# Nanobody substitutions against a four-helix bundle copper-binding protein

The target was a four-helix bundle copper-binding protein from Bacteroidota.

Target sequence: MKNSAMIEACLACFAACEMCATECIKMISADHLRCIALCRDCAEICALCIKLEQRDSEFSHDVMQLCVESCTACAAECEKFAAHHDHCRECAEVCRKCASECQAA

Starting nanobody, numbered sequentially along the chain: QVQLVESGGGLVQPGGSLRLSCAASGSISSIILVGWYRQAPGEQRESVASMVSPELTYYADSVKGRFTISRDNAKNTVALQMNSLKPEDTAVYYCHALGSSGGRYRRYWGQGTQVTVSS

Predicted complex (target, then binder):
Amino acid sequence: MKNSAMIEACLACFAACEMCATECIKMISADHLRCIALCRDCAEICALCIKLEQRDSEFSHDVMQLCVESCTACAAECEKFAAHHDHCRECAEVCRKCASECQAA
Amino acid sequence: QVQLVESGGGLVQPGGSLRLSCAASGSISSIILVGWYRQAPGEQRESVASMVSPELTYYADSVKGRFTISRDNAKNTVALQMNSLKPEDTAVYYCHALGSSGGRYRRYWGQGTQVTVSS
Repeated sequence: MKNSAMIEACLACFAACEMCATECIKMISADHLRCIALCRDCAEICALCIKLEQRDSEFSHDVMQLCVESCTACAAECEKFAAHHDHCRECAEVCRKCASECQAA
Repeated sequence: QVQLVESGGGLVQPGGSLRLSCAASGSISSIILVGWYRQAPGEQRESVASMVSPELTYYADSVKGRFTISRDNAKNTVALQMNSLKPEDTAVYYCHALGSSGGRYRRYWGQGTQVTVSS
């Protein structure tokens, strides 16, 4: 089914963003504030995307479009730190995959 | 040193059931995601099911309606109930988790357990 790939990608993205936000908070640096905020927002949007798709919601497509936007912004921010922090690099990769799957759905 | 340990694999007839279980050999806390992957001989490893919470779950199309992933947070274990098993489900099944140990999030994998569905 075409939506299974989107659900898998959003679930992976939720988990990576939760991890990334938590690890960035531990670094206690103002440099990571935007990354933390975007990861937290992206996780919530990915979760909503999964829930609405599983309910066959009339708003599922609109939330997928929002998910593309949030995952793209989150990935771009995480990439700034990816050379030095594995959680940022992984989060960026997963967010880019999720954006791609939400765009294709 | 933390490792995931699977159990419950074996030989079963088509249409039968098995329940896989997965537990950590050491301390893992703050588990975000658990999942099951499988690999048949000569094939790439594929995702079977994964879970953050009862509302945030994934199942591969090939197992939907037949397999159920679940967690027991009190025991930090994860299970895969496999019903209506088919020969195509024959594979080594691997447990996977994203969780914290020693203050750092890591991905953990089990060693695998064989599931064989055959007459």

All structures and binding effects described here were inferred by computation, not observed.

## S50D and E55Q

Once S50D and E55Q were introduced in CDR2, the predicted interaction weakened sharply relative to the starting design, the first baseline. Binder S50 had grazed target L11, and binder E55 had formed a salt bridge with target K51. The candidate could not be placed reliably on the target. Putting a charge beside a leucine or losing the salt bridge may have been responsible.

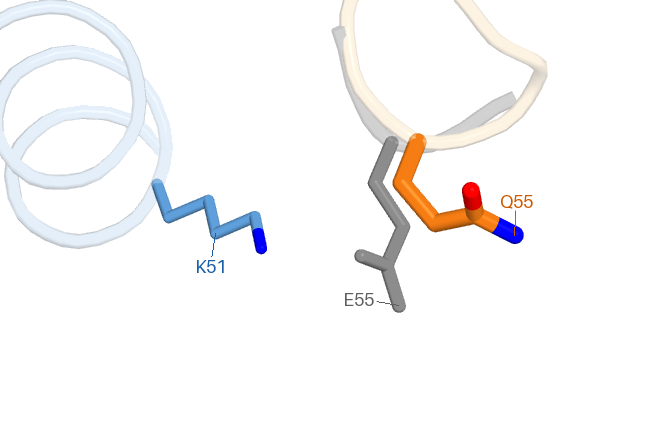
E55Q near target K51, with the variant laid onto the earlier pose; the old side chain is gray, the new one orange and target residues blue. Throughout, dashed lines are the polar contacts of just the one model drawn; the text counts only contacts that most of the models share.

## I32F, Y58D and Y59I

Together, I32F, Y58D and Y59I were expected to lower affinity greatly. In CDR1, I32 had rested against target A15, E18 and M19. In CDR2, Y58 had covered target S4, I7 and E8, while Y59 only brushed S4. No dependable complex emerged. Aspartate near the acidic E8 was a plausible liability, although its effect was not isolated.

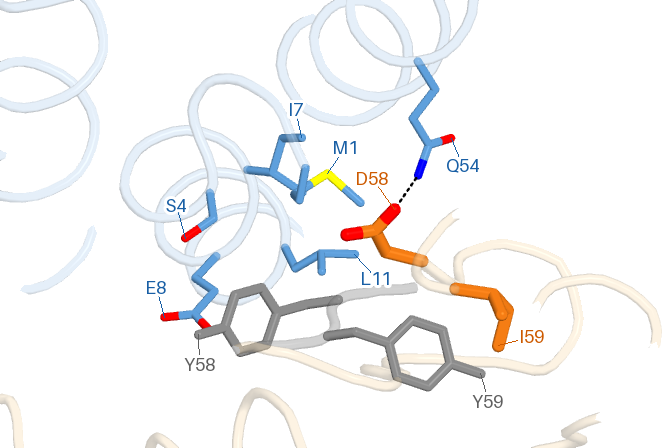
Y58D and Y59I with target M1, S4, I7, E8, L11 and Q54.

## I32Y

With I32Y alone, the binder appeared to bind less tightly in the model. Tyrosine met the same target residues as isoleucine, A15, E18 and M19, but binder L33 and L98 both lost touch with target A15. The larger ring may have crowded its neighbours away. A new salt bridge from binder R104 to target D86 evidently did not compensate.

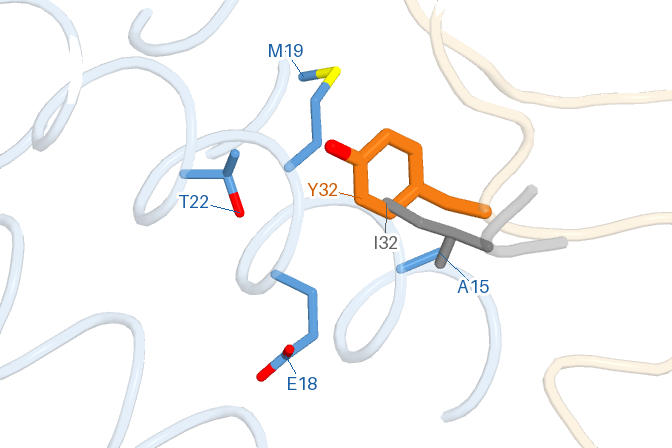
I32Y with target A15, E18, M19 and T22.

## L33V

The L33V variant showed better predicted binding and became the baseline. This CDR1 leucine had pressed against target L11 and A15, which the shorter valine only skimmed. The pose shifted: binder I32 left target E18 and M19 and reached F14, framework Y37 met target E8, and binder Y58 met target Q54. Removing bulk may have let the whole nanobody settle more favorably against the helices.

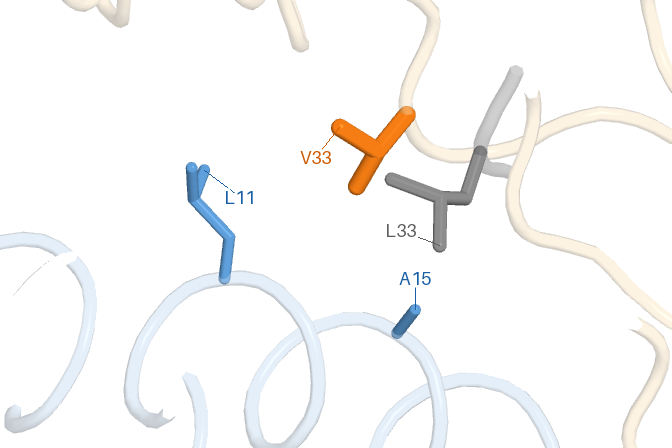
L33V with target L11 and A15.

## I32Y and Y105F

Once I32Y and Y105F were introduced, the modelled interaction strengthened, and both were carried forward. Binder Y32 touched target A15, E18 and M19, where isoleucine had touched F14 and A15. In CDR3, F105 kept the tyrosine's contacts with target A15, A16, M19, E90 and V94, including a backbone hydrogen bond to E90.

I32Y had been unfavorable earlier, so either the shifted pose accommodated it better or Y105F outweighed its cost. This candidate could not distinguish the two.

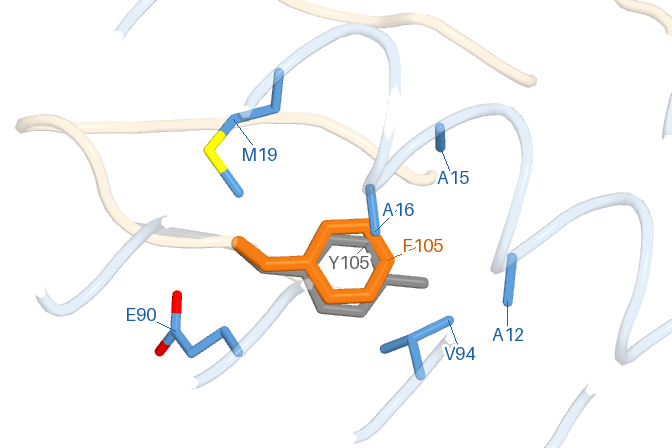
Y105F with target A12, A15, A16, M19, E90 and V94.

## L56Q

L56Q in CDR2 was expected to reduce affinity severely. The leucine had nestled against target A47, I50 and K51, and with glutamine the model found no convincing arrangement. Alanine, isoleucine and the hydrocarbon stem of lysine make a greasy surface, which probably offered a polar amide little in return for shedding its water.

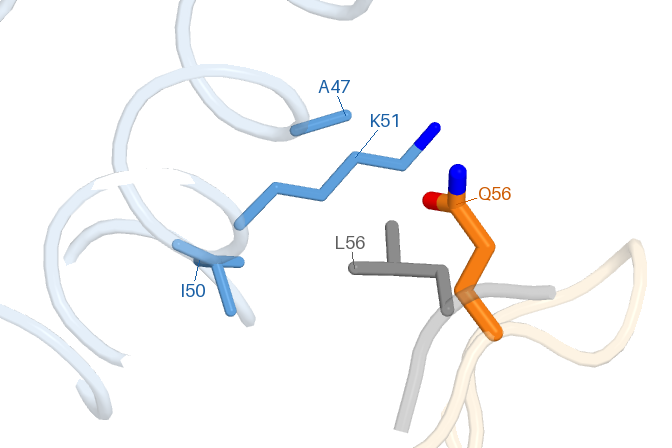
L56Q near target A47, I50 and K51, with the variant laid onto the earlier pose.

## E55D

With E55D, the binder was predicted to bind about as tightly, and the baseline stayed. By this stage binder E55 made only glancing contact with target K51, as did the aspartate. Shortening a side chain that no longer held a salt bridge apparently cost little.

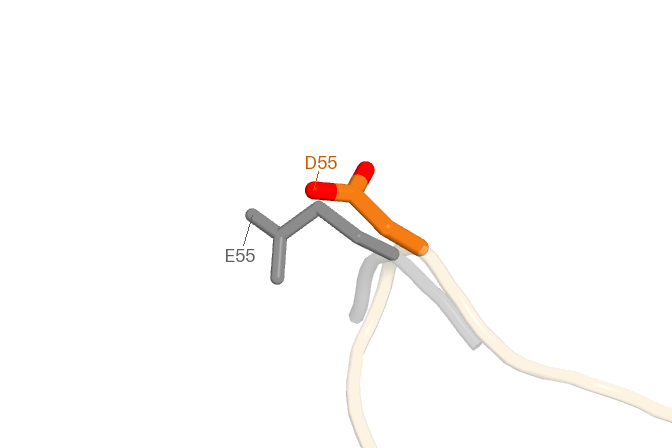
E55D, with no target residue close enough to be drawn.

## Y58G and L98P

The variant with Y58G and L98P showed far poorer predicted binding. Binder Y58 had lain against target I7 and Q54, and L98 in CDR3 against target A12 and A15. The resulting pose was too uncertain to interpret. Glycine removes a side chain altogether and proline constrains the backbone, so either could have undermined the fit.

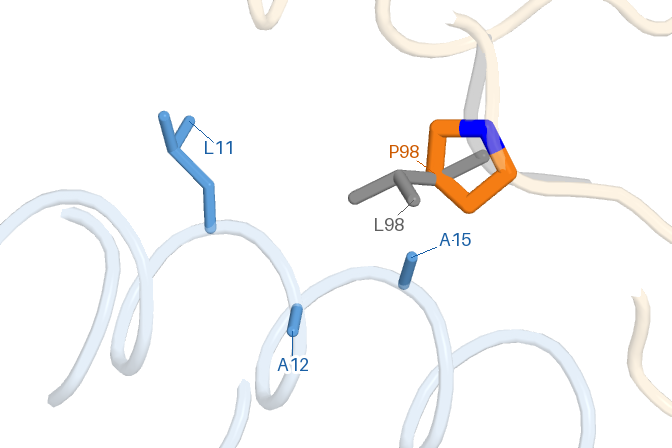
L98P near target L11, A12 and A15, with the variant laid onto the earlier pose.

## Y32F, S50R and G103N

Once Y32F, S50R and G103N were introduced, the computed interaction weakened greatly. Binder F32 retained target A15, E18 and M19. R50 formed a salt bridge with target E8 and leaned on L11, which serine had only grazed. In CDR3, N103 contacted target E23, previously just skimmed by glycine. These contacts did not explain the decline, a reminder that an added salt bridge need not improve a design.

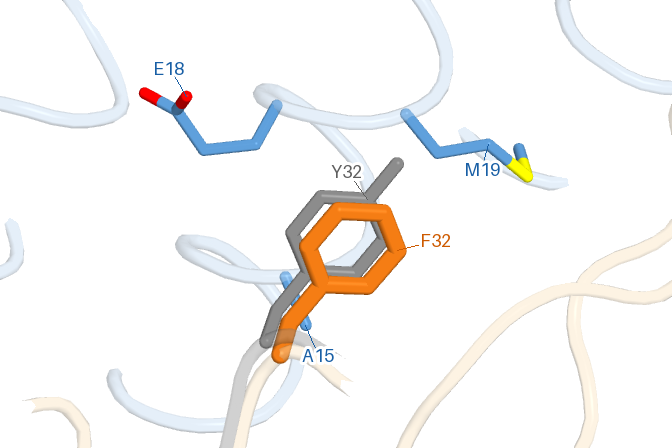
Y32F with target A15, E18 and M19.

## E55S and S100K

E55S with S100K was expected to lower affinity substantially. Binder position 55 remained at the fringe of target K51. In CDR3, K100 traded serine's contact with target M19 for a salt bridge to target E23. Meanwhile, binder V33 lost target L11, and binder F105 lost target V94. The new charge pair may have come at the expense of nonpolar packing, though neither substitution was tested alone.

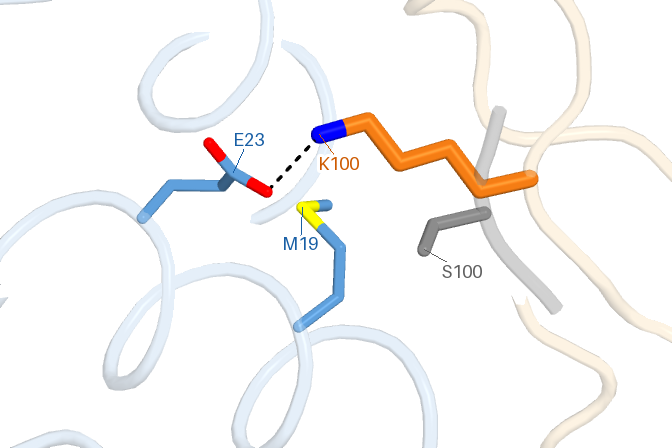
S100K with target M19 and E23.

## G99A

With G99A in CDR3, the modelled binder appeared to hold the target less tightly. Neither glycine nor alanine contacted the target consistently, but the neighbouring binder S100 lost its contact with target M19. The effect was probably indirect, through the shape of the loop in this baseline.

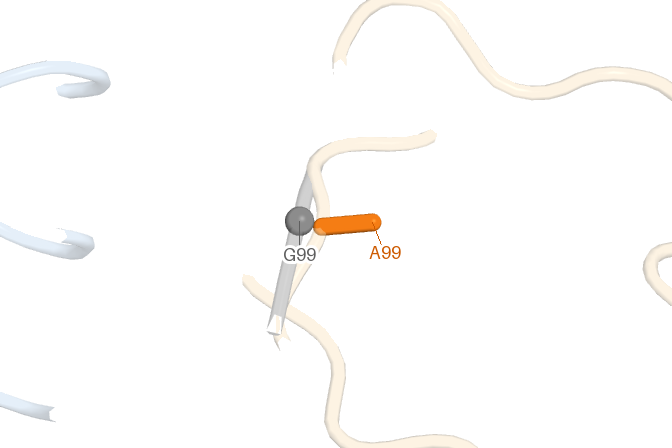
G99A, with no target residue close enough to be drawn.

## Y32H

The Y32H variant showed poorer predicted binding. Tyrosine had spanned target A15, E18 and M19, whereas histidine reached only A15. The smaller, more polar ring seemed to cover this patch less well, and a new contact between binder F105 and target A12 did not make up the difference.

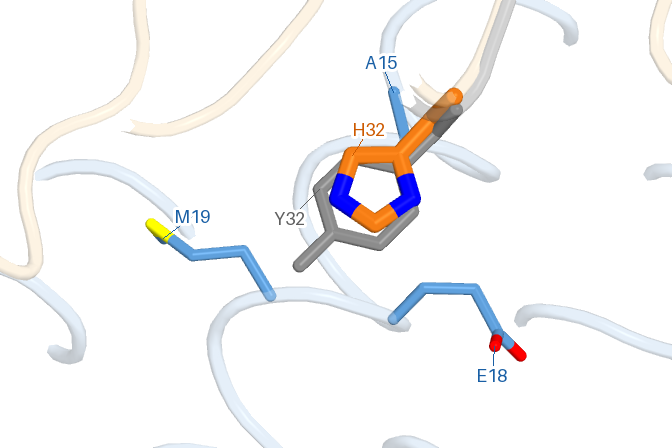
Y32H with target A15, E18 and M19.

## V34M, L98W and G99A

Once V34M, L98W and G99A were introduced together, the predicted interaction strengthened, and all three entered the baseline. Positions 34 in CDR1 and 99 in CDR3 had no lasting target contact before or after. Binder W98 rested on target A12, giving up leucine's contact with A15.

Elsewhere, binder S47 and S50 gained hydrogen bonds to target E8, and binder L56 reached target F14, although binder R104 lost its salt bridge to target D86. The combination may have subtly reseated the binder. No single substitution could be credited, and G99A had been unfavorable alone.

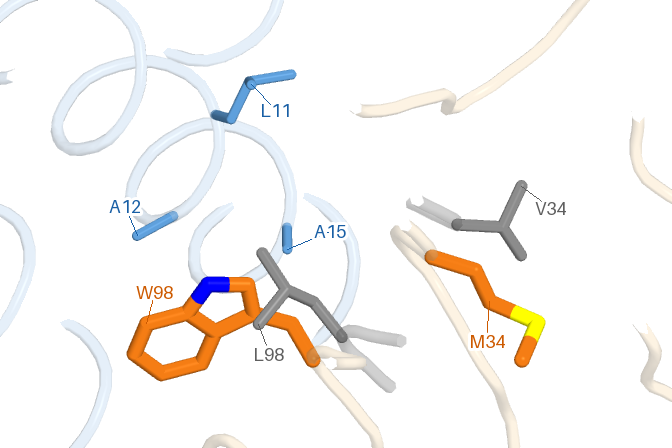
L98W and V34M with target L11, A12 and A15.

## Y32F and Y58M

Y32F and Y58M in the binder were expected to lower affinity. F32 preserved the contacts with target A15, E18 and M19. M58 kept target I7 and Q54 and exchanged S4 for M1 and L11. However, hydrogen bonds from binder S50 to target E8 and from the binder T57 backbone to target Q54 disappeared. Those losses may have outweighed the added nonpolar contact.

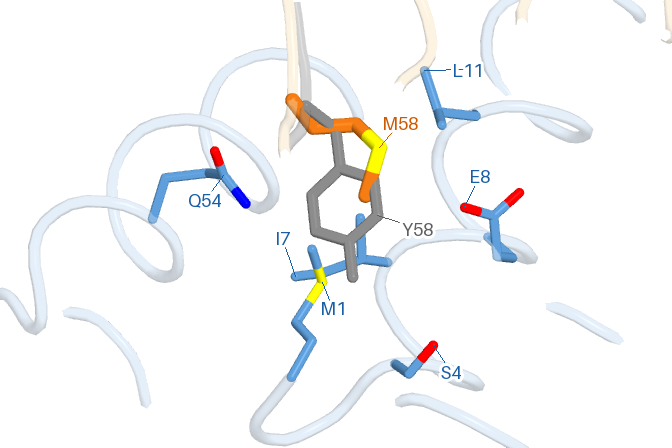
Y58M with target M1, S4, I7, E8, L11 and Q54.

## F105Y

With F105Y, the binder was predicted to bind less tightly. The restored tyrosine hydrogen-bonded to the target backbone at A12 and A16 and kept its own backbone bond to target E90. Its packing still included target A15, A16 and M19 but moved from E90 to V94, and binder Y58 lost target S4.

This reversal isolated a preference for phenylalanine in this baseline. Burying a hydroxyl in a largely nonpolar site may have cost more than its hydrogen bonds returned.

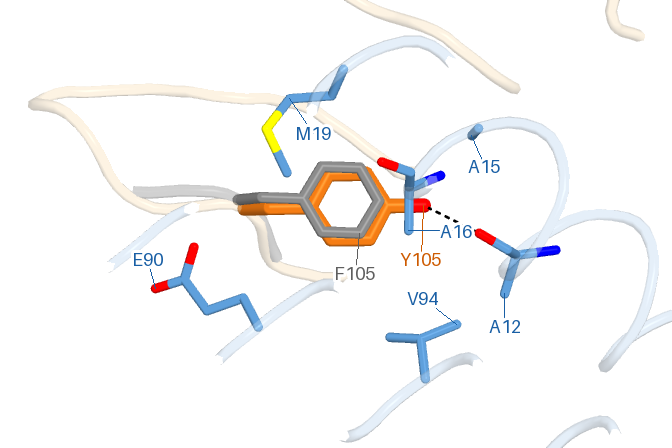
F105Y with target A12, A15, A16, M19, E90 and V94.

## F105P

The F105P variant showed much poorer computed binding. Proline touched target E90, E93 and V94 but lost A15, A16 and M19, along with the backbone hydrogen bond to E90. The salt bridge from binder R104 to target E90 also vanished. Proline has neither an aromatic ring nor a backbone NH, so it probably disrupted both packing and polar pairing.

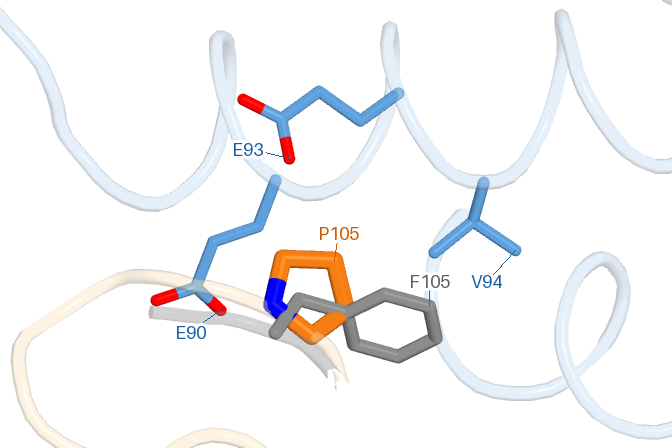
F105P with target E90, E93 and V94, with the old binder laid onto the new pose.

## T57H

Once T57H was introduced in CDR2, the predicted interaction remained essentially unaltered, and the baseline was kept. Both residues hydrogen-bonded to target Q54 through the binder backbone, which likely explained why exchanging the side chain mattered little.

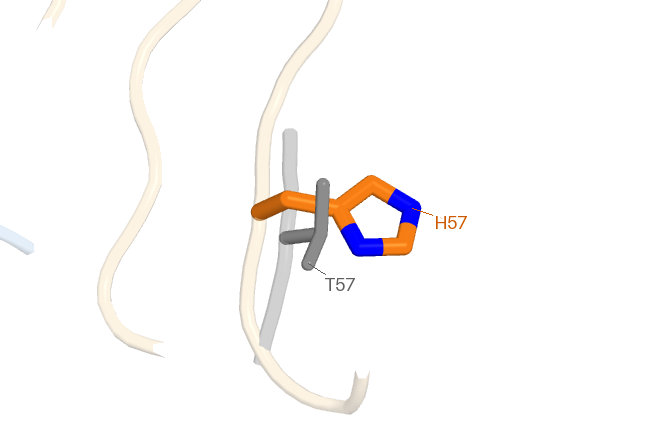
T57H, with no target residue close enough to be drawn.

## The final design

The best design carried I32Y, L33V, V34M, L98W, G99A and Y105F. It was predicted to bind far better than the starting nanobody, with a confidently modelled interface.

Final sequence: QVQLVESGGGLVQPGGSLRLSCAASGSISSIYVMGWYRQAPGEQRESVASMVSPELTYYADSVKGRFTISRDNAKNTVALQMNSLKPEDTAVYYCHAWASSGGRFRRYWGQGTQVTVSS

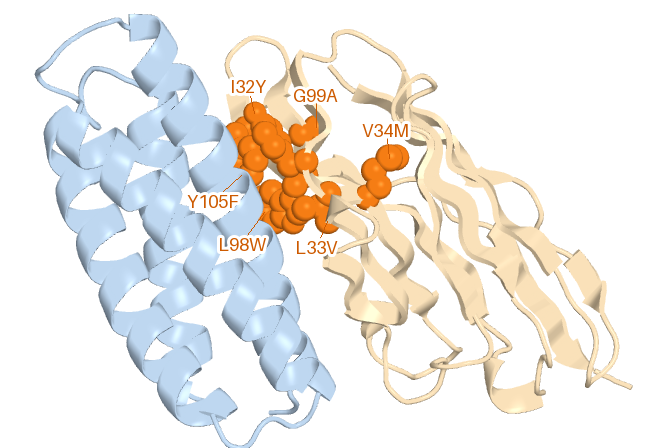
The final complex, with the target pale blue, the binder pale orange and side chains that differ from the start as orange spheres.

## What this target wanted from a binder

The predictions favored nonpolar coverage of the target's helices. Binder L56 lay against target F14, A47, I50 and K51, and binder F105 against target A15, A16, M19 and E90. Leucine was preferred to glutamine at 56, and phenylalanine to tyrosine or proline at 105. At binder position 33, the smaller valine beat leucine, and in that setting tyrosine at 32 did better than histidine over target A15, E18 and M19. Binder Y58 over target S4, I7 and Q54, and W98 over target A12, completed the aromatic contacts, although neither was tested alone.

Polar contacts complemented this packing. Binder Y37, S47 and S50 hydrogen-bonded to target E8, the binder backbone at 57 and 59 engaged target Q54, and binder R104 paired with target E90 despite lying near the like-charged target R89. Aspartate at binder position 55 and histidine at 57 were tolerated.

The predictions disfavored polar groups on the nonpolar patches and proline in place of F105. Combinations that put a charge at binder position 50 or 100, or replaced Y58, also fared poorly. Substitutions were best judged in context, since I32Y and G99A each lowered predicted binding alone yet belonged to the best design.